The target was the universal stress protein from Alteromonadales, a member of a widespread family linked to survival under stress; the sequence shown may be only one domain of it.

Target sequence: MQKILVPIDFSNGMEKIIQKSMQMAKAFSGSIYLVHIEQPIRDISGRDHGDPVDEMTHDYPHETAKLNALAKRIRNDGIETHAIFIKGVPSLSILEVEQKISAELIVMGTHGHGVVTGILLGGVSQAIIKKSACPVLLIPI

The binder was a 77-residue minibinder.

Starting binder sequence: PIEKVIIYSDNDEKLIKMVRLVIEINEELKKLGRGSEQEKFVIVDGEYFEGAEEYYDDDDEIIKFLKEQLKELRAEN

Here is the predicted structure of the unmutated complex.
């Protein structure tokens, strides 16, 4: 069963990425691994946040609920789907998941939040294209 | 060094065929112990745009090429 890694950030382009990922999963009888990464904020004192207890222990219940609801929606369409929430640096976290699950395809947008202008790729997309071990399907958004 | 091959397609059916073929080629390379030869494919859902590097704009010719590569790898197995 082919494992498809799908980084998402809940931006307006997310639905296009999801629909294309589902199309691929159906064609290959593959499984979808949704991954959403929240990067903790660091403060000037070298701690990760100005109120480090709240930021370090924050579990992001809203984002977690949104990710789980999305995974359930895709499962209801008959596709095996996993939801992965990570606190970390986006590009590094995506590559780590790729290795851990032995992903066979990464489906991602050309940008996260914001408008894509011509040939410009976002920093996360550039890093994944450069460093991933598997094929990458890019969705212009 | 890993080289990347950039492929553009705005045809959903042909896009699916190309992605499947690339995955299968990588699987056959692993079976042969040639996993280090896997090419990094970047496939773009959409039309070619000005300034794109290294691209093919004939979906059918790309599919034919990938099928030939897969056939050769399977014959070696």
């Amino acid at each position: 069963m082919q494992k498809i890694l799908v980084p998402i950030d809940f931006s307006n382009g997310m639905e296009k990425i999801i629909q294309k990922s589902m199309q691929m999963a159906k064609a290959f009888s593959g499984s979808i691994y949704l991954v959403h990464i929240e990067q903790p904020i660091r403060d000037i004192s070298g701690r990760d946040h100005g109120d480090p207890v709240d930021e370090m222990t924050h579990d992001y219940p809203h984002e977690t609920a949104k990710l789980n609801a999305l995974a359930k929606r895709i499962r209801n369409d008959g596709i095996e789907t996993h939801a992965i929430f990570i606190k970390g640096v986006p590009s590094l976290s995506i590559l780590e998941v790729e290795q851990k699950i032995s992903a066979e395809l990464i489906v991602m947008g050309t940008h996260g939040h914001g408008v894509v202008t011509g040939i410009l790729l976002g920093g996360v997309s550039q890093a994944i294209i450069k460093k991933s071990a598997c094929p990458v399907l890019l969705i212009p958004i | 060094p890993i080289e990347k091959v950039i492929i553009y397609s705005d045809n959903d059916e042909k896009l699916i065929k190309m992605v499947r073929l690339v995955i299968e080629i990588n699987e056959e390379l692993k079976k042969l112990g040639r996993g280090s030869e896997q090419e990094k494919f970047v496939i773009v859902d959409g039309e070619y745009f000005e300034g794109a590097e290294e691209y093919y704009d004939d979906d059918d010719e790309i599919i034919k090429f990938l099928k030939e590569q897969l056939k050769e790898l399977r014959a070696e197995n």

Nothing here was measured: the structures were generated by a model, and the effects on binding were predicted by scoring those modelled interfaces. Whether any of the designs really binds is unknown.

The site on the target combined a helix carrying K20, Q23, M24, A27 and F28, a strand running from V136 to I139, and nearby loop and helix residues, among them Q2, E104, I129, S132, A133 and P135. The starting binder met it with two elements. On its first helix, L15, I16, V19 and I23 packed against mostly apolar target residues, including M24, F28 and L137, while D12 formed a salt bridge with K20. Its second strand, K40 to D45, lined up with the target strand, where the backbones of F41, I43 and D45 hydrogen-bonded to the backbones of V136 and L138. Each design below carried one substitution and was compared with the baseline, the best design up to that point.

## Design 1: D45Y

D45 sat at the end of the binder's second strand, and the first substitution replaced it with tyrosine. The predicted affinity was essentially unchanged, so the starting design remained the baseline. D45 had made a salt bridge with the target's K20. Y45 could not, being uncharged, but it still packed against K20, and its backbone kept the hydrogen bond to L138. That retained contact may have made up for the lost charge pair.

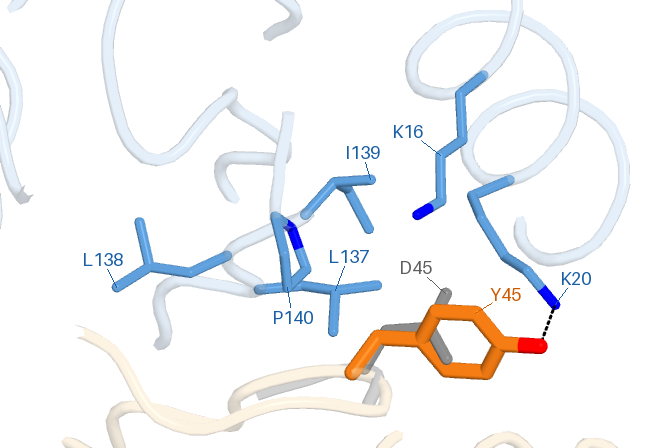
Close-up of D45Y, with the old side chain in gray, the new one in orange and target residues K16, K20, L137, L138, I139 and P140 in blue. Throughout, dashed lines are the polar contacts of just the one model drawn; the text goes by what most predictions agree on, which may be fewer bonds.

## Design 2: F49I

F49 lay in a loop beyond the second strand, and here it became isoleucine. The design ranked level with the baseline, which stayed in place. The phenylalanine had packed against the target's I119; the smaller isoleucine made only faint contact with I119 and L120. The aromatic ring was probably contributing little at this edge of the interface.

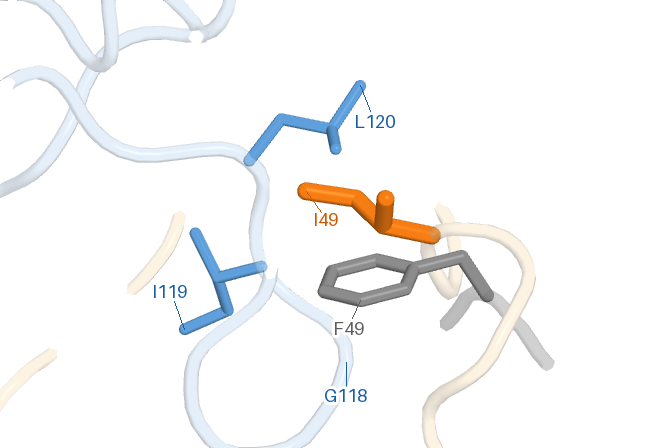
Close-up of F49I, with target residues G118, I119 and L120.

## Design 3: F41L

In the middle of the pairing strand, F41 was replaced by leucine. No meaningful change in binding was predicted, and the baseline was kept. Before and after, the residue's steady contact was a hydrogen bond between its backbone and that of V136 on the target. Because the side chain made no lasting contact in either form, exchanging one apolar group for another plausibly mattered little. D45 also came to pack against I139.

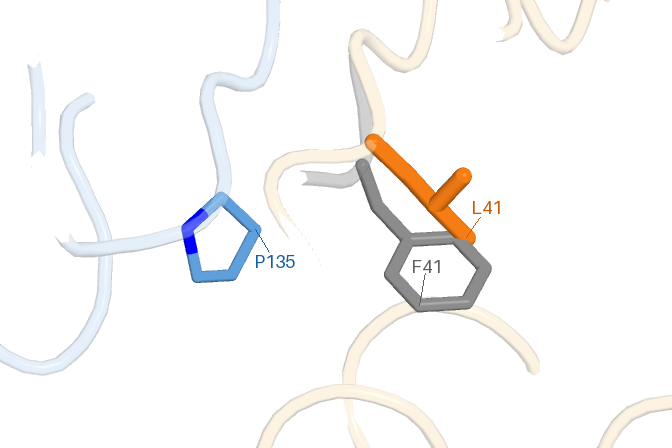
Close-up of F41L, with target residue P135.

## Design 4: V19M

V19, on the target-facing side of the first helix, was changed to methionine. This substitution was predicted to destabilize the complex, and the baseline was not replaced. V19 had packed against M24, F28 and L105 of the target. M19 still met F28 and L105 but lost M24, even though the binder's K40 gained packing against S132. The longer side chain probably fitted less well among these apolar neighbors.

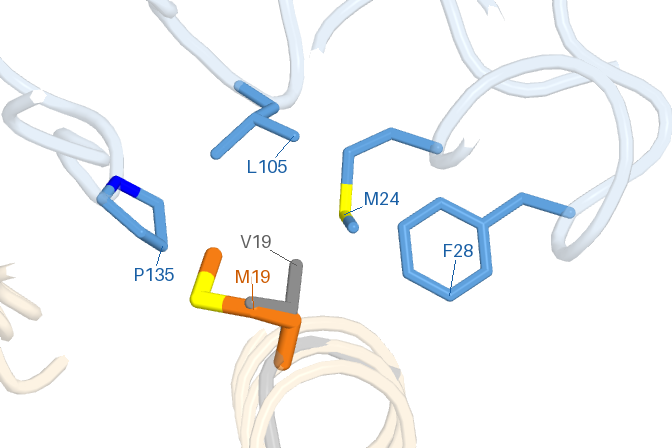
Close-up of V19M, with target residues M24, F28, L105 and P135.

## Design 5: K40V

At the start of the second strand, K40 gave way to valine. The predicted affinity held steady, and the baseline stood. The lysine side chain had hydrogen-bonded to the backbone of K130 and S132 on the target. Valine cannot do this, but it packed against A133 and C134 instead. One kind of contact seems to have been traded for another of similar worth.

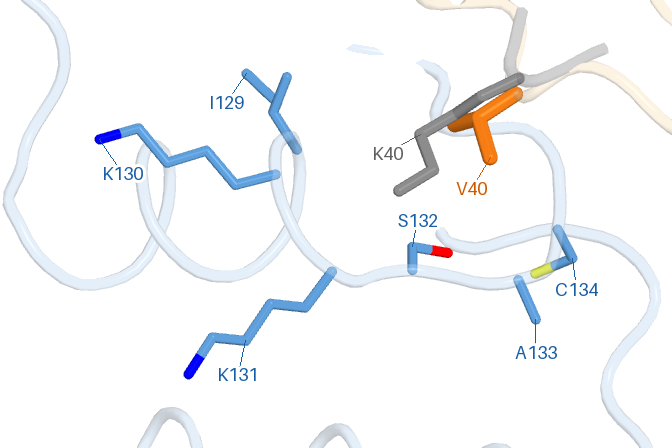
Close-up of K40V, with target residues I129, K130, K131, S132, A133 and C134.

## Design 6: V44N

V44, near the end of the same strand, became asparagine. The design ranked worse than the baseline and was set aside. V44 had packed against the target's L138 and P140, whereas N44 made only weak contact with them. New contacts elsewhere, a hydrogen bond from K4 to the backbone of I129 and packing of F49 against L138, did not offset the change. A polar side chain was likely a poor match for this apolar patch.

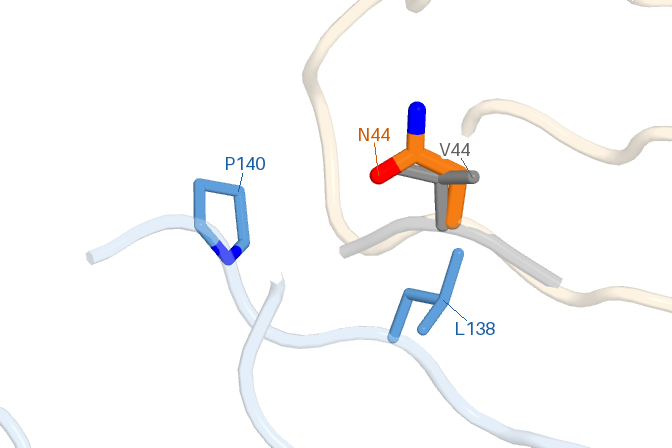
Close-up of V44N, with target residues L138 and P140.

## Design 7: I2R

I2, close to the binder's N-terminus, was replaced by arginine. The substitution was predicted to boost binding, and the design carrying R2 became the new baseline. Neither I2 nor R2 had a steady contact with the target in the modelled complexes, so the contacts do not explain the gain.

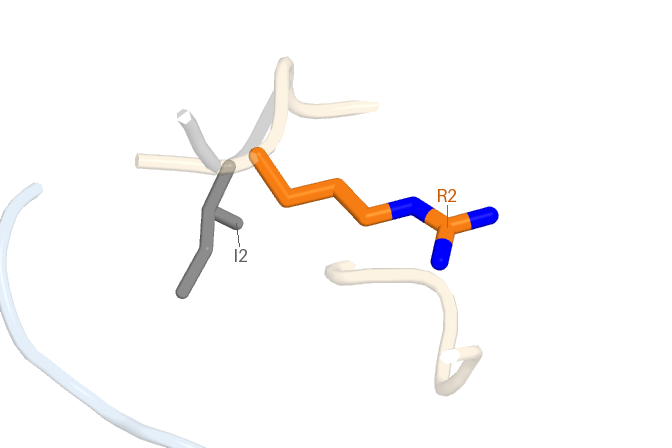
Close-up of I2R, where no target residue is close enough to be drawn.

## Design 8: E27R

With R2 in place, E27 on the first helix was changed to arginine, reversing its charge. Predicted binding stayed about where it was, and the baseline did not move. E27 had hydrogen-bonded to the target's Q2 while lying near E104, which has the same negative charge. R27 packed against Q2 and formed a salt bridge with E104. That looks favorable on paper, yet the prediction showed no benefit; the contacts alone do not say why.

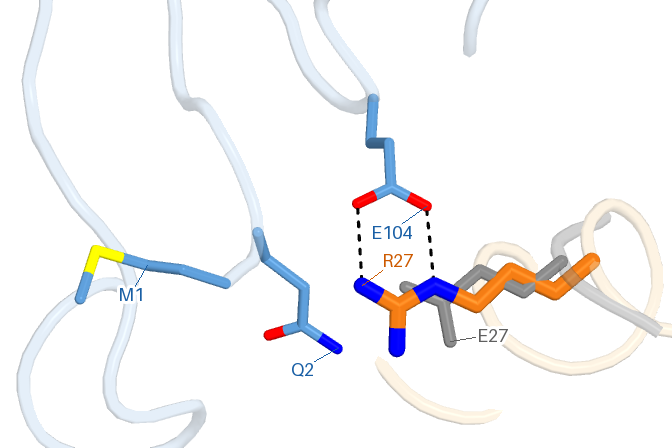
Close-up of E27R on the R2 baseline, with target residues M1, Q2 and E104.

## Design 9: L29Q

L29, further along the first helix, was replaced by glutamine. The complex was predicted to be more stable than the baseline, so Q29 was carried forward together with R2. Residue 29 had no steady contact with the target in either form, and any effect on the interface must have been indirect. Elsewhere, R2 now hydrogen-bonded to the backbone of A133, V19 packed against L137 and N26 against P135, while E27 lost its hydrogen bond to Q2. Whether these shifts produced the gain cannot be settled from the contacts.

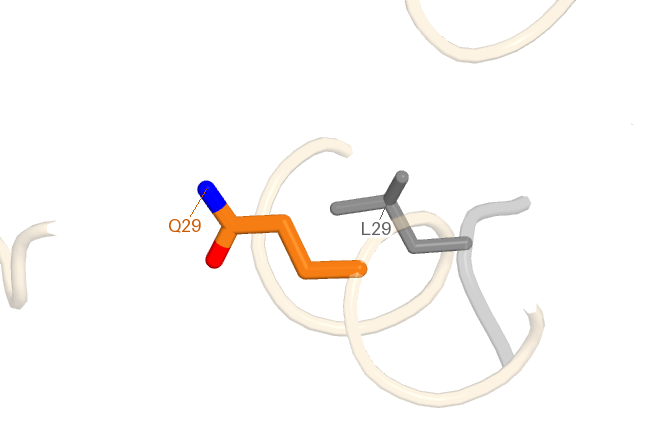
Close-up of L29Q, where no target residue is close enough to be drawn.

## Design 10: I23R

On the first helix of the new baseline, I23 became arginine. The substitution was predicted to diminish binding, and the baseline was retained. I23 had packed against Q2, F28, E104 and L105. R23 gained a hydrogen bond to Q2 and a salt bridge with E104 but gave up F28 and L105. Placing a charge where an apolar side chain had met apolar partners was probably costly. The R2 hydrogen bond to A133 and the F41 backbone bond to V136 also disappeared, and V42 gained packing against I129.

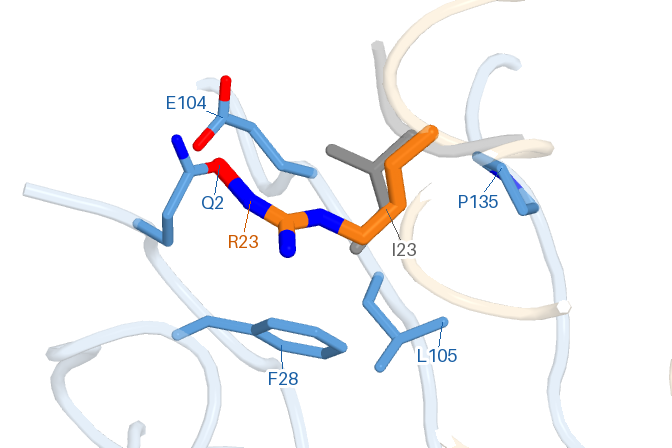
Close-up of I23R, with target residues Q2, F28, E104, L105 and P135.

## Design 11: L15F

L15, in the helix-facing part of the interface, was enlarged to phenylalanine. The design ranked far worse than the baseline, which was left as it was. L15 had packed against M24 and L137; F15 kept both and added K20. The losses lay elsewhere: R2 no longer bonded to the backbone of A133, V19 no longer packed against L137, and K40 lost its bond to the backbone of I128. N26 gained a bond to the backbone of A133, and V42 packed against I129. The bulkier ring may have disturbed the surrounding fit.

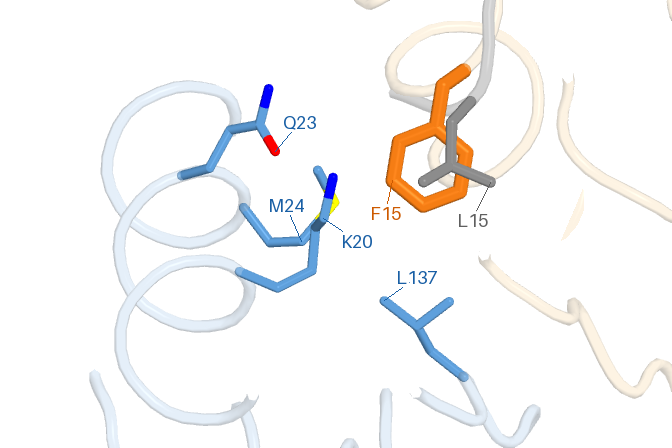
Close-up of L15F, with target residues K20, Q23, M24 and L137.

## Design 12: V22A

V22, on the first helix, was trimmed to alanine. It made no clear difference to predicted affinity, and the baseline carried on. Both side chains packed against the target's P135, and N26 gained a hydrogen bond to the backbone of A133. The smaller apolar group was apparently enough to preserve the contact.

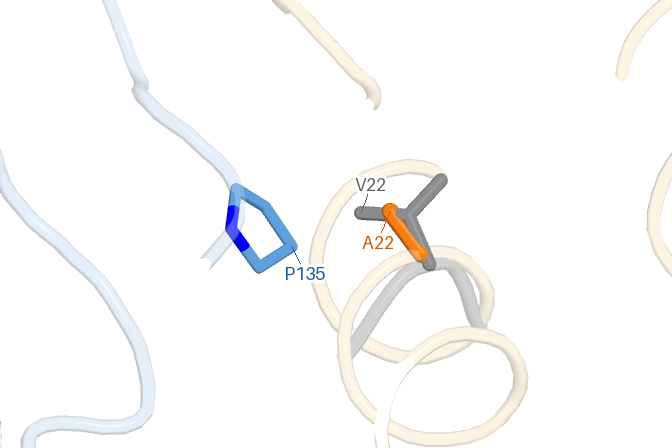
Close-up of V22A, with target residue P135.

## Design 13: F49Y

Loop residue F49 was changed to tyrosine. The design was predicted to bind about as well as the baseline, which remained unchanged. In this baseline F49 no longer had a steady contact with the target, and Y49 had none either. An added hydroxyl would be expected to matter little there.

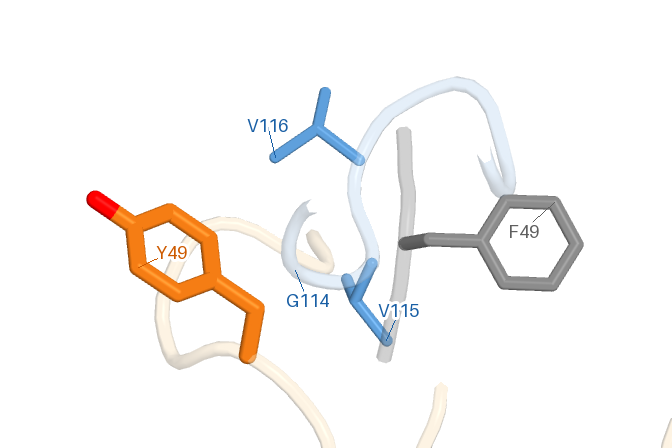
Close-up of F49Y, the old binder laid onto the new pose, with target residues G114, V115 and V116.

## Design 14: F49I

Isoleucine was placed at position 49 again, this time alongside R2 and Q29. Predicted binding was again no different from the baseline, and nothing was carried forward. Unlike F49, I49 packed against G118 and I119 of the target. That extra apolar contact brought no visible benefit, perhaps because it lay at the margin of the interface.

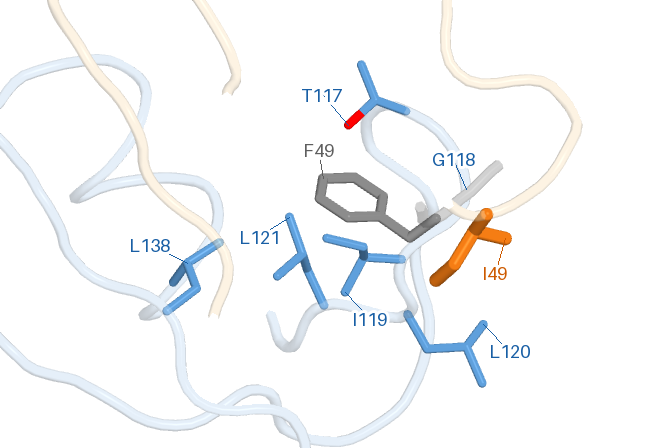
Close-up of F49I on the later baseline, with target residues T117, G118, I119, L120, L121 and L138.

## Design 15: E27R

The charge reversal at position 27 was also repeated on the later baseline. The two designs ranked about equally, and E27 was kept. E27 now packed against E104 despite their matching charges, and R27 replaced that contact with a salt bridge. As before, the better charge match was not reflected in the predicted affinity, and the contacts offer no clear reason.

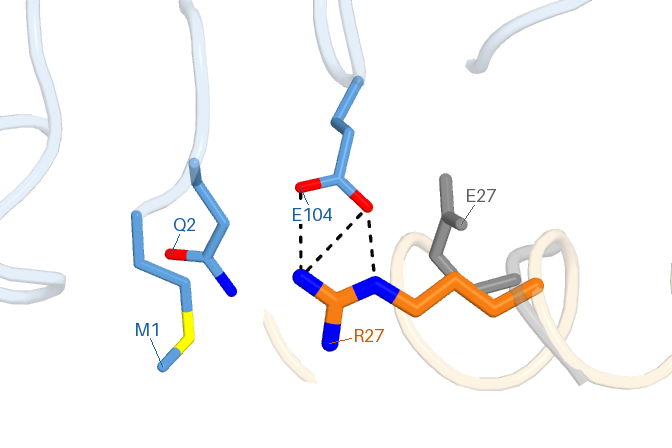
Close-up of E27R on the later baseline, with target residues M1, Q2 and E104.

## Design 16: D10K

D10, in the loop before the first helix, was replaced by lysine. The complex was predicted to be neither more nor less stable, so the baseline persisted. Neither side chain had a steady contact with the target. With no partner nearby, the reversed charge probably had little to act on.

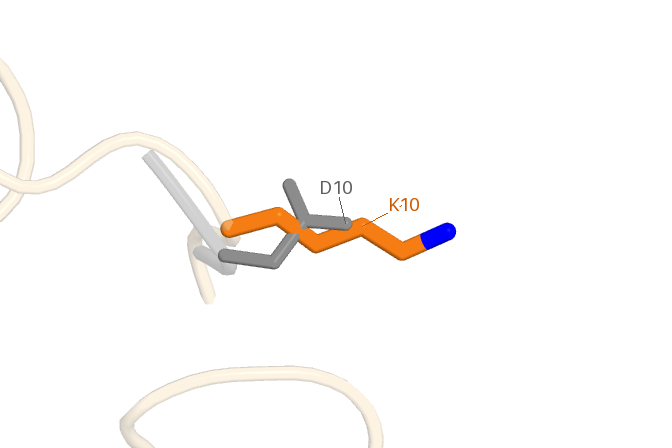
Close-up of D10K, where no target residue is close enough to be drawn.

## Design 17: F49D

Position 49 next received aspartate, a charged residue. Predicted affinity was much the same, and the baseline was not updated. F49 and D49 both lacked a steady contact with the target. The side chain at this position appears to have been largely free of the interface, whatever its polarity.

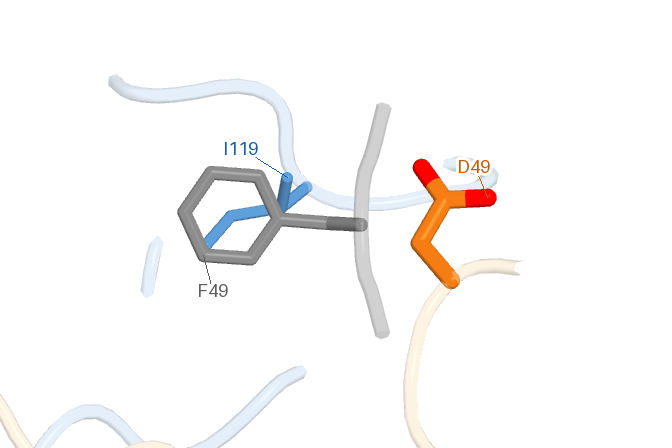
Close-up of F49D, the old binder laid onto the new pose, with target residue I119.

## Design 18: I43L

I43, at the center of the pairing strand, was changed to leucine. The design ranked on a par with the baseline, which was kept. I43 had packed against L137 while its backbone bonded to those of V136 and L138. L43 lost the packing but retained both backbone bonds, which may be why the change was tolerated.

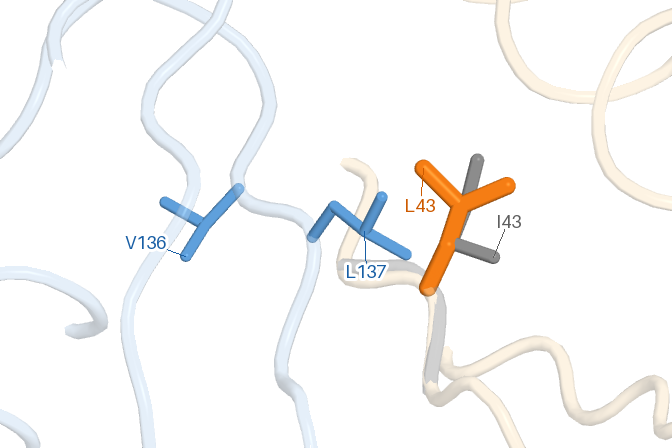
Close-up of I43L, with target residues V136 and L137.

## The final design

The best design overall carried two substitutions, I2R and L29Q, and was predicted to bind far better than the starting design.

Final binder sequence: PREKVIIYSDNDEKLIKMVRLVIEINEEQKKLGRGSEQEKFVIVDGEYFEGAEEYYDDDDEIIKFLKEQLKELRAEN

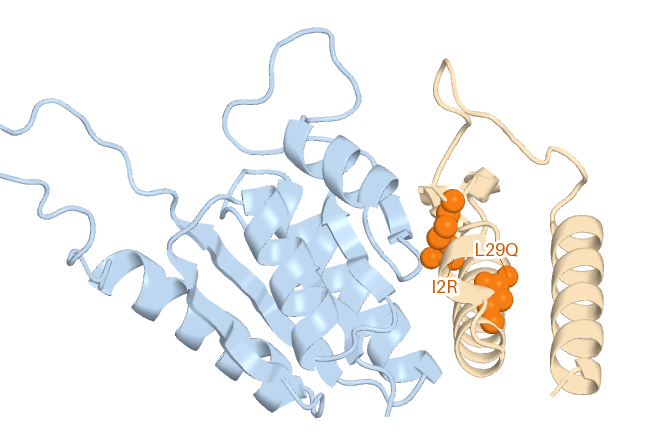
The whole final complex, with the target in pale blue, the binder in pale orange and the side chains that differ from the start as orange spheres.

## What this target wants from a binder

The predictions favored an apolar helix face against M24, F28, L105 and L137 of the target, with side chains of the right size. V19 and L15 were better left as they were than changed to methionine or phenylalanine, and I23 was better apolar than charged. On the strand, the backbone bonds from positions 41, 43 and 45 to V136 and L138 persisted through the substitutions tried there, and leucine was tolerated at 41 and 43. Position 44 favored apolar valine over polar asparagine beside L138 and P140.

Other positions were more forgiving. K40 and D45 each lost a polar contact without a predicted penalty, V22 could shrink to alanine, and position 49 accepted every residue tried. A salt bridge to E104 was no guarantee of a gain: it brought none from position 27, and from position 23 it came at the expense of apolar packing.

Both predicted improvements came from replacing an apolar residue that had no steady contact with the target by a polar or charged one. R2 reached the backbone of A133 only in the model that also contained Q29, so that bond cannot be credited with the gain first seen for R2. The predictions therefore favor keeping the apolar core intact and testing polar substitutions around it, although why these two helped remains open.